Reading a series of nanobody substitutions against FliS

The target was the flagellar protein FliS from Sporosarcina. Its binding site was a mostly helical surface that mixed aromatic and aliphatic side chains with charged ones.

Target sequence: MDVKKAAERYQQTNYATLSTIEYVLLLLNECLRYVDIAETAIRTEHKEELYEYISKTQHLLFELMAATNTQLEEGKRLSSFYAYLNQCLVGVRLNKEPEILEMVTQHFVDLIESWEVAKQKGRIEKYTTPWI

Starting nanobody: QVQLVETGGGLVQAGGSLRLSCATSGFTGYPLRMGWYRQAPGKERELVASIILFFVTNYADSVKGRFTISRDNAKNTISLEMNSLKPDDTAVYYCNIRLFGSGGEQNWGQGTQVTVSS

Folding the sequences together gives this model.
């Protein structure tokens, strides 16, 4: 199931079937998939595919920022981190630097792992995350 | 290139308070996983407090309610506020960051001594 269909189901049933953290994780996993395609596009010199998948990744970063509660300091920090990743992707579009794209990939992995920790902690301690 | 410098340790009487600080520099991006560890003489280094993803905090059972971890994004610092200190809190305290998830390289400071007299 692609992220677009999962997001549509989430919006229709979000408080009954899919938590906000699971929605964020779905978006992040799709980001990781898109960046992997972009990495292949750099290696195979497919410029049009590179630009397409960088743009798709940037769109999802914007969705992640929109899903973040920036009225709180922690939300501002998280939104700024998503914005930083977007700036890295702007640089990849301009300079086709595979090292920067690899760093972005590692940050998406870290984000996914970190949100999994947040999900697990929320289940154990019944903690809610008000800044998303 | 990554540098972590701890400050704020010292000698304090039981029941007292200290604030540790860790200045961080030399990395690209911002680490999502940060923490304070401690090592008492003859013991293994143990986690005291961690902060993940700017807001997910975790504390060792022995320090819950007494210690608070925080980060100041404007100054690239991580702090540990320690209240109601006990002699068992005596240790060298280390700041730690991990840049790229659980598989990433851990970075350690040189440590700061905290001594709590009875």
């Amino acid at each position: 199931m692609d992220v677009k269909k999962a997001a549509e189901r989430y919006q229709q049933t979000n408080y009954a079937t899919l938590s906000t953290i699971e929605y964020v994780l779905l978006l992040l996993n799709e980001c990781l998939r898109y960046v992997d395609i972009a990495e292949t596009a750099i290696r195979t010199e497919h410029k049009e595919e590179l630009y397409e998948y960088i743009s798709k990744t940037q769109h999802l970063l914007f969705e992640l920022m929109a899903a973040t509660n920036t009225q709180l300091e922690e939300g501002k920090r998280l939104s700024s981190f998503y914005a930083y990743l977007n700036q890295c992707l702007v640089g990849v579009r301009l300079n086709k630097e595979p090292e920067i794209l690899e760093m972005v990939t590692q940050h998406f992995v870290d984000l996914i792992e970190s949100w999994e920790v947040a999900k697990q902690k929320g289940r154990i301690e019944k903690y809610t995350t008000p800044w998303i | 290139q990554v540098q972590l410098v701890e400050t704020g340790g010292g000698l304090v009487q039981a029941g007292g308070s200290l604030r540790l600080s860790c200045a961080t520099s030399g990395f690209t991006g911002y680490p999502l996983r940060m923490g304070w560890y401690r090592q008492a003489p003859g013991k293994e280094r143990e986690l005291v407090a961690s902060i993940i993803l700017f807001f997910v905090t975790n504390y060792a059972d022995s320090v819950k309610g007494r210690f608070t971890i925080s980060r100041d994004n404007a100054k690239n610092t991580i702090s540990l506020e320690m209240n109601s200190l006990k002699p068992d809190d005596t240790a060298v305290y280390y700041c730690n960051i991990r840049l790229f998830g659980s598989g990433g390289e851990q970075n350690w400071g040189q440590g700061t001594q905290v001594t709590v007299s009875s």

All structures and binding effects here were computed, and none was measured. Numbering runs sequentially along each chain, not by an antibody scheme. Substitutions were always made in the binder, on the best design so far (the working design), and judged against it.

1. T57->E + N58->D changed CDR2, where the T57 backbone had hydrogen-bonded to target K121 and N58 had grazed the same lysine. The predicted interaction with the target suffered. No reliable binding geometry emerged to show why, and the starting nanobody remained the working design.

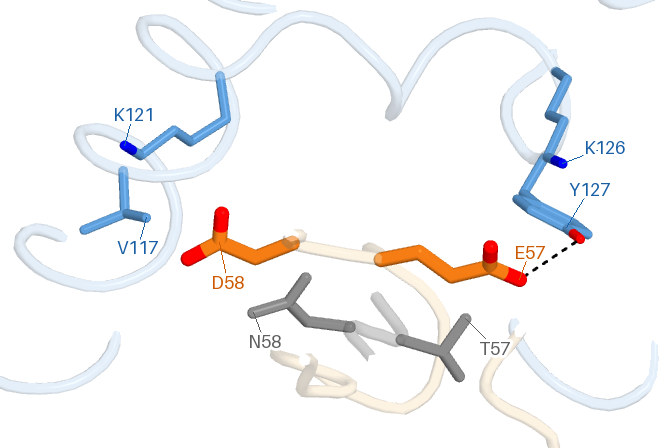
T57->E + N58->D near target V117, K121, K126 and Y127, with old side chains gray, new ones orange and target residues blue. The close-ups each come from a single predicted structure, whose polar contacts are dashed; the description keeps to bonds found in a majority of the models.

2. L32->A + V56->L trimmed a CDR1 leucine lying against target F81, D110 and L111, and enlarged a CDR2 valine resting on target A118 and K121. Our model suggested that the pair greatly hindered recognition. The binder could not be placed with confidence, leaving the cause open, and the pair was dropped.

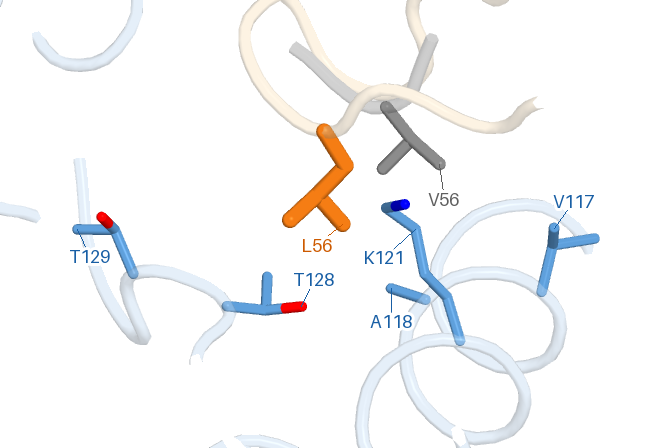
V56->L with target V117, A118 and K121.

3. L32->A + N58->D altered the leucine against target F81, D110 and L111 and the asparagine grazing target K121. With these applied, predicted binding was enhanced, and this became the working design. D58 formed a salt bridge with K121, while A32 only brushed target S114. The binder shifted: its R33 lost salt bridges to target D110 and E113, and its F100 left target M103 and gained F81 and D110. The new charge pair and the repositioning may both have helped, but neither substitution was tested alone.

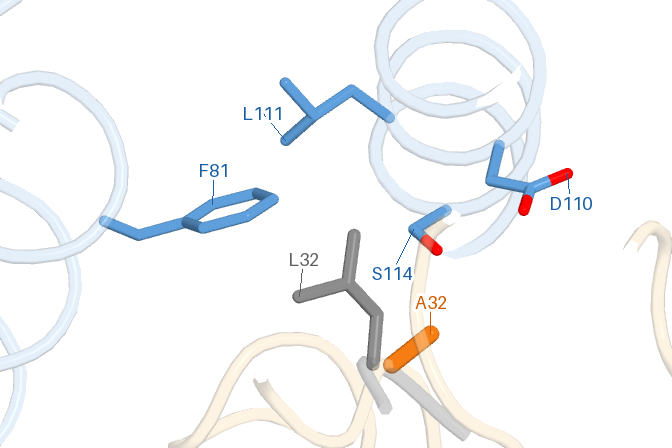
L32->A with target F81, D110, L111 and S114.

4. V56->L + G101->S changed the valine on target A118 and K121 and a CDR3 glycine whose backbone hydrogen-bonded to target D110. Introduced into the binder, they gave a severely compromised predicted affinity and were not kept. The complex was uncertain, though serine may have disfavored a loop shape that glycine allowed.

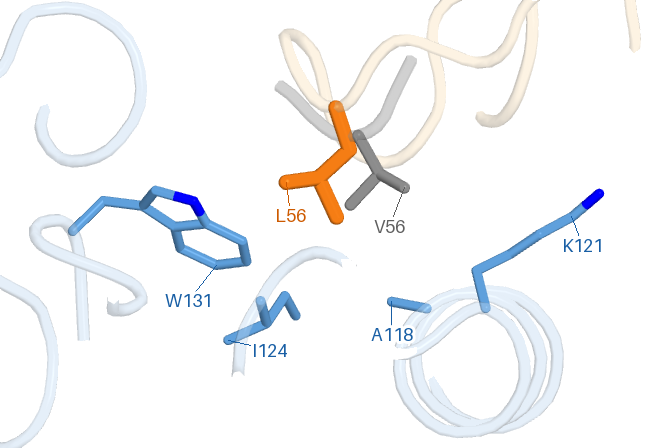
V56->L with target A118, K121, I124 and W131.

5. T57->E + S102->G replaced a threonine now hydrogen-bonded to target R123 and a CDR3 serine whose backbone bonded to target D110. What came out was no real shift in computed binding, so the working design stood. E57 had no stable partner and G102 only skimmed D110, suggesting that those two hydrogen bonds were dispensable here.

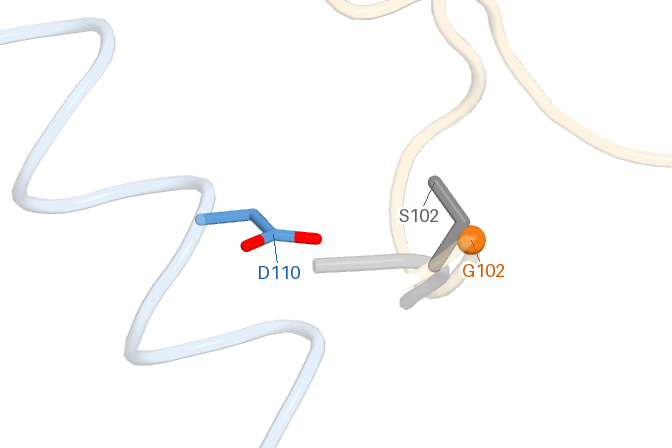
S102->G beside target D110.

6. V56->L + T57->E changed the valine on target A118 and K121 and the threonine bonded to target R123. The modelled interaction benefited, and both were carried forward. L56 kept the valine's contacts and added target V117, while E57 held no lasting contact. Leucine's longer reach was a plausible reason, but it was not isolated, and designs 2 and 4 showed that any benefit depended on the accompanying substitutions.

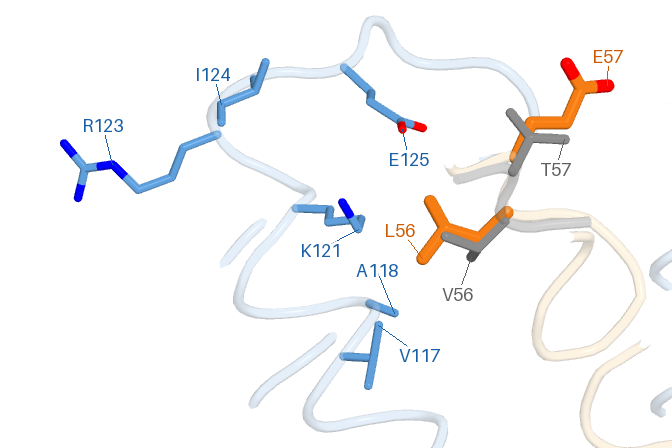
V56->L + T57->E with target V117, A118, K121 and R123.

7. P31->I replaced a CDR1 proline in marginal contact with target R77. Our model suggested that it strongly hindered recognition, and it was discarded. I31 found no steady partner, and binder Y30 lost contact with target S80. Proline's rigid backbone probably helped position the neighboring tyrosine.

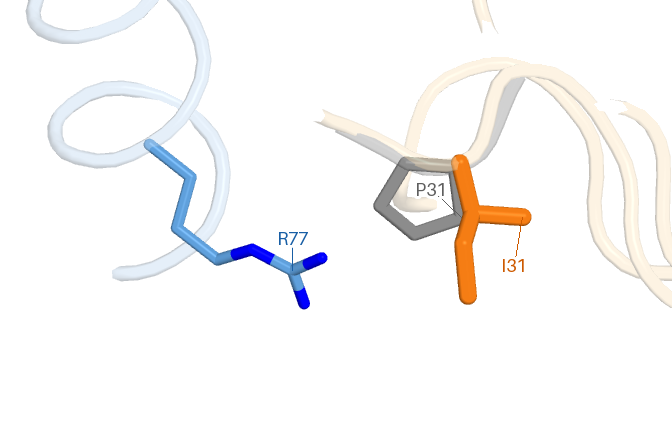
P31->I beside target R77.

8. L53->Y + F54->M changed CDR2, where L53 lay against target S114 and W115, and F54 against target R77 and L78. With these applied, predicted binding was sharply reduced, and neither was kept. No dependable arrangement emerged; tyrosine may have been too bulky, or methionine a poor replacement for a flat ring.

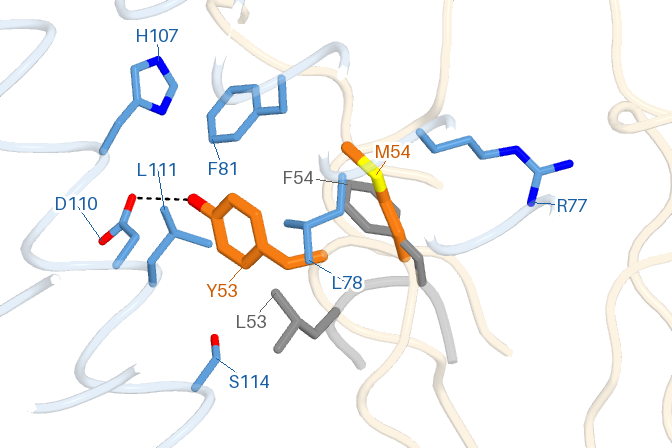
L53->Y + F54->M with target R77, L78, F81, L111 and S114.

9. F54->Y + S102->M altered the ring against target R77 and L78 and the serine whose backbone bonded to target D110. Together they gave a badly compromised computed affinity and were set aside. Burying a new hydroxyl can be costly, but without a trustworthy structure neither substitution could be singled out.

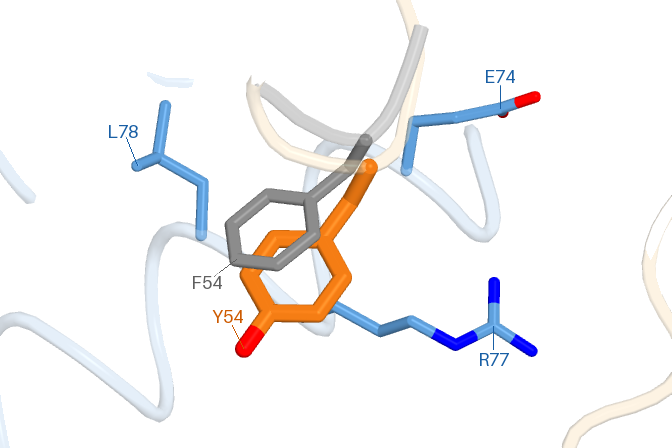
F54->Y with target E74, R77 and L78.

10. L53->N + D58->G replaced the leucine on target S114 and W115 and the aspartate paired with target K121. The result was a steep decline in predicted binding, and the pair was rejected. The binder's placement was unresolved, plausibly because a hydrophobic contact and a charge pair were removed together.

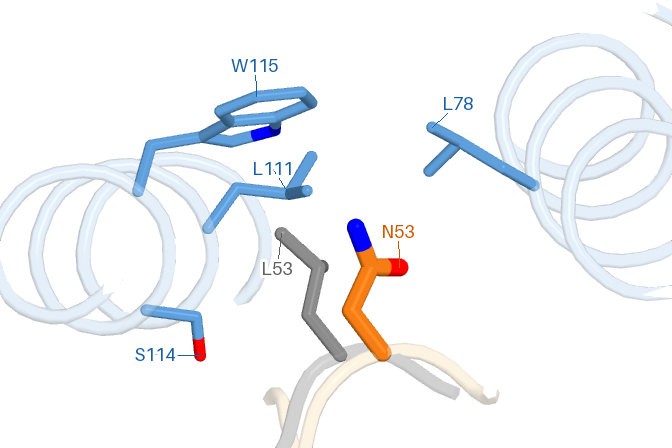
L53->N, overlaid on the earlier design's pose, with target L78, L111, S114 and W115.

11. Y30->V + E57->N changed a CDR1 tyrosine lying across target S80, F81 and Y84 and a glutamate with no regular partner. The predicted interaction suffered heavily, so the working design stayed. No clear complex emerged, but losing the broad aromatic surface seemed the likelier cause.

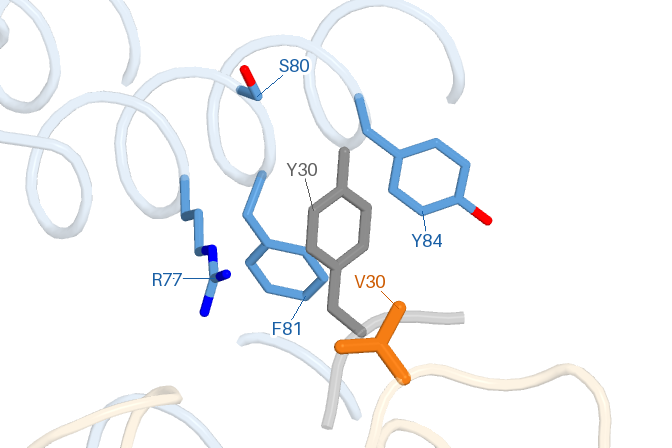
Y30->V with target R77, S80, F81 and Y84.

12. S102->D + G103->S altered two CDR3 residues whose backbones hydrogen-bonded to target D110. Our model suggested that they greatly hindered recognition, and they were dropped. The geometry was uncertain; the new carboxylate may have repelled D110, or the loop may have needed glycine's flexibility.

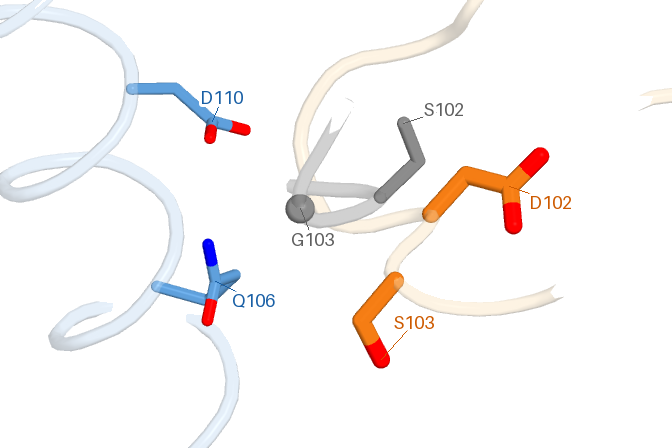
S102->D + G103->S with target Q106 and D110.

13. M34->E replaced a CDR1 methionine that had no consistent target contact. With it applied, predicted binding was enhanced, and it joined the working design. E34 formed a salt bridge with target R77, the likely source of the gain, since a previously idle position now offered a complementary charge.

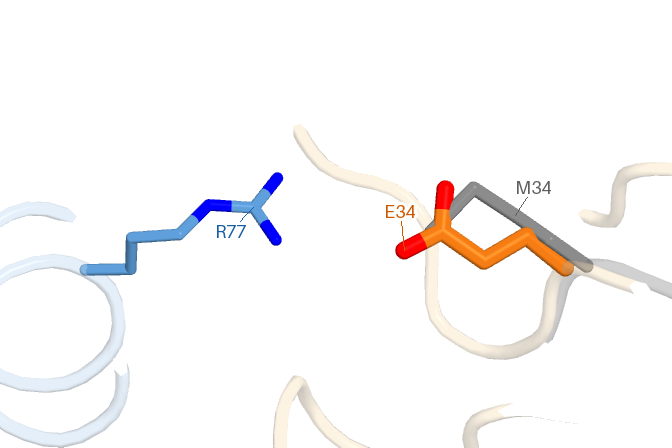
M34->E beside target R77.

14. F54->Q + F100->V removed two rings: F54 against target R77, L78 and F81, and CDR3's F100 against target F81, H107, D110 and L111. They gave a severely compromised predicted affinity and were not kept. Q54 only grazed target E74 and R77, V100 no longer reached D110, and binder E34 lost its salt bridge. Poorer coverage of the hydrophobic patch probably contributed, though each substitution's share was unknown.

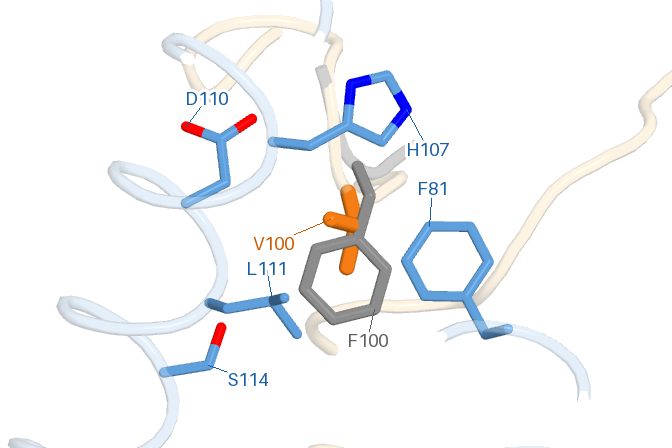
F100->V with target F81, H107, D110 and L111.

15. L53->N changed only the leucine against target S114 and W115. What followed was a large decline in computed binding, so leucine stayed. N53 touched the same residues, while binder R33 came near the like charge of target K121. A polar amide presumably paid a price for shedding water beside the tryptophan.

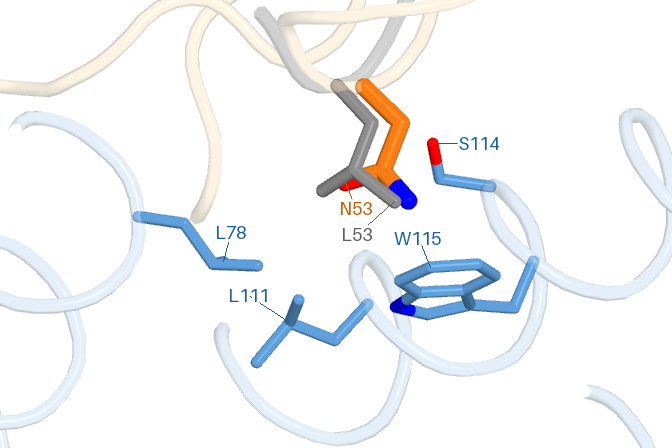
L53->N with target L78, L111, S114 and W115.

16. L53->S + F100->Y changed the leucine on target S114 and W115 and the ring against target F81, H107, D110 and L111. The modelled interaction suffered greatly, and the pair was discarded. No convincing placement was found, perhaps because both brought hydroxyls to largely nonpolar contacts.

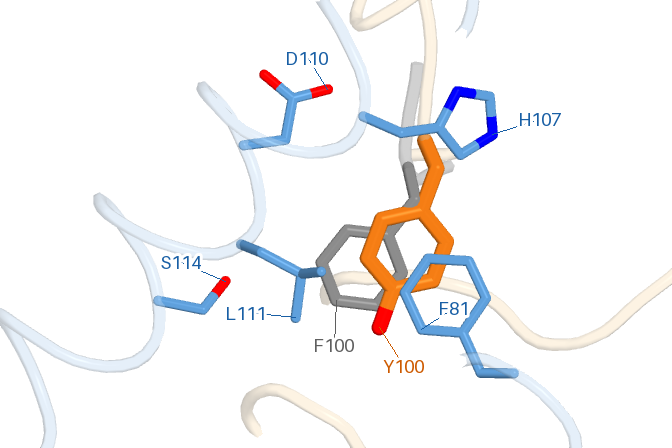
F100->Y, overlaid on the earlier design's pose, with target F81, H107, D110 and L111.

17. L53->T put a small, branched, polar residue in place of the leucine on target S114 and W115. Our model suggested that it strongly hindered recognition, and it was rejected. T53 kept both contacts and even hydrogen-bonded to the side chain and backbone of S114. Those bonds apparently could not replace leucine's nonpolar bulk.

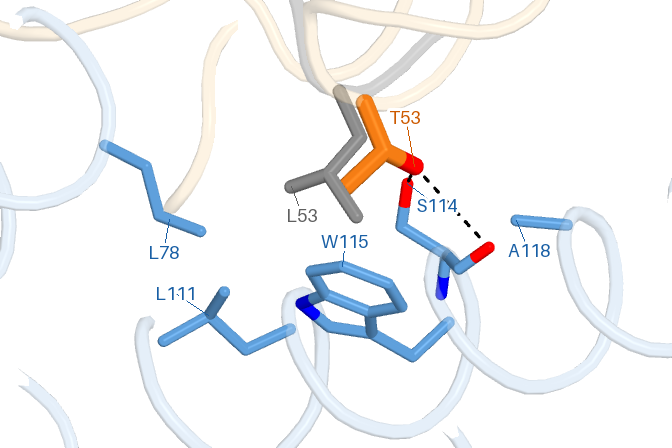
L53->T with target L78, L111, S114, W115 and A118.

The best overall was design 13, carrying L32->A + M34->E + V56->L + T57->E + N58->D. It was predicted to bind far better than the start, with a confidently modelled interface.

Final nanobody: QVQLVETGGGLVQAGGSLRLSCATSGFTGYPAREGWYRQAPGKERELVASIILFFLEDYADSVKGRFTISRDNAKNTISLEMNSLKPDDTAVYYCNIRLFGSGGEQNWGQGTQVTVSS

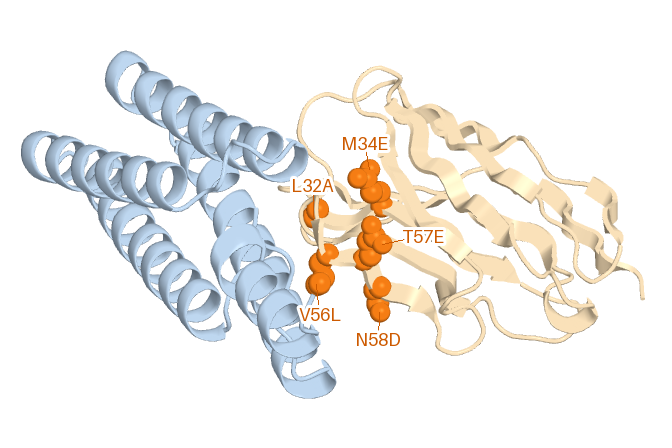
The final complex, with the target pale blue, the binder pale orange and side chains that differ from the start as orange spheres.

The predictions favored a hydrophobic center with charge pairs on either side. In the binder, that meant aromatic Y30, F54 and F100 around target F81, L53 and F55 against target W115, and L56 reaching target V117 and A118. Acidic E34 and D58 complemented target R77 and K121, while the backbone of binder residues 101 to 103 held target D110. Position 57 appeared to need no specific contact.

The clearest things to avoid were a polar residue at binder position 53, even one adding hydrogen bonds, and exchanging P31 for isoleucine. Evidence from paired substitutions also argued for leaving Y30, F54, F100, G101 and G103 alone.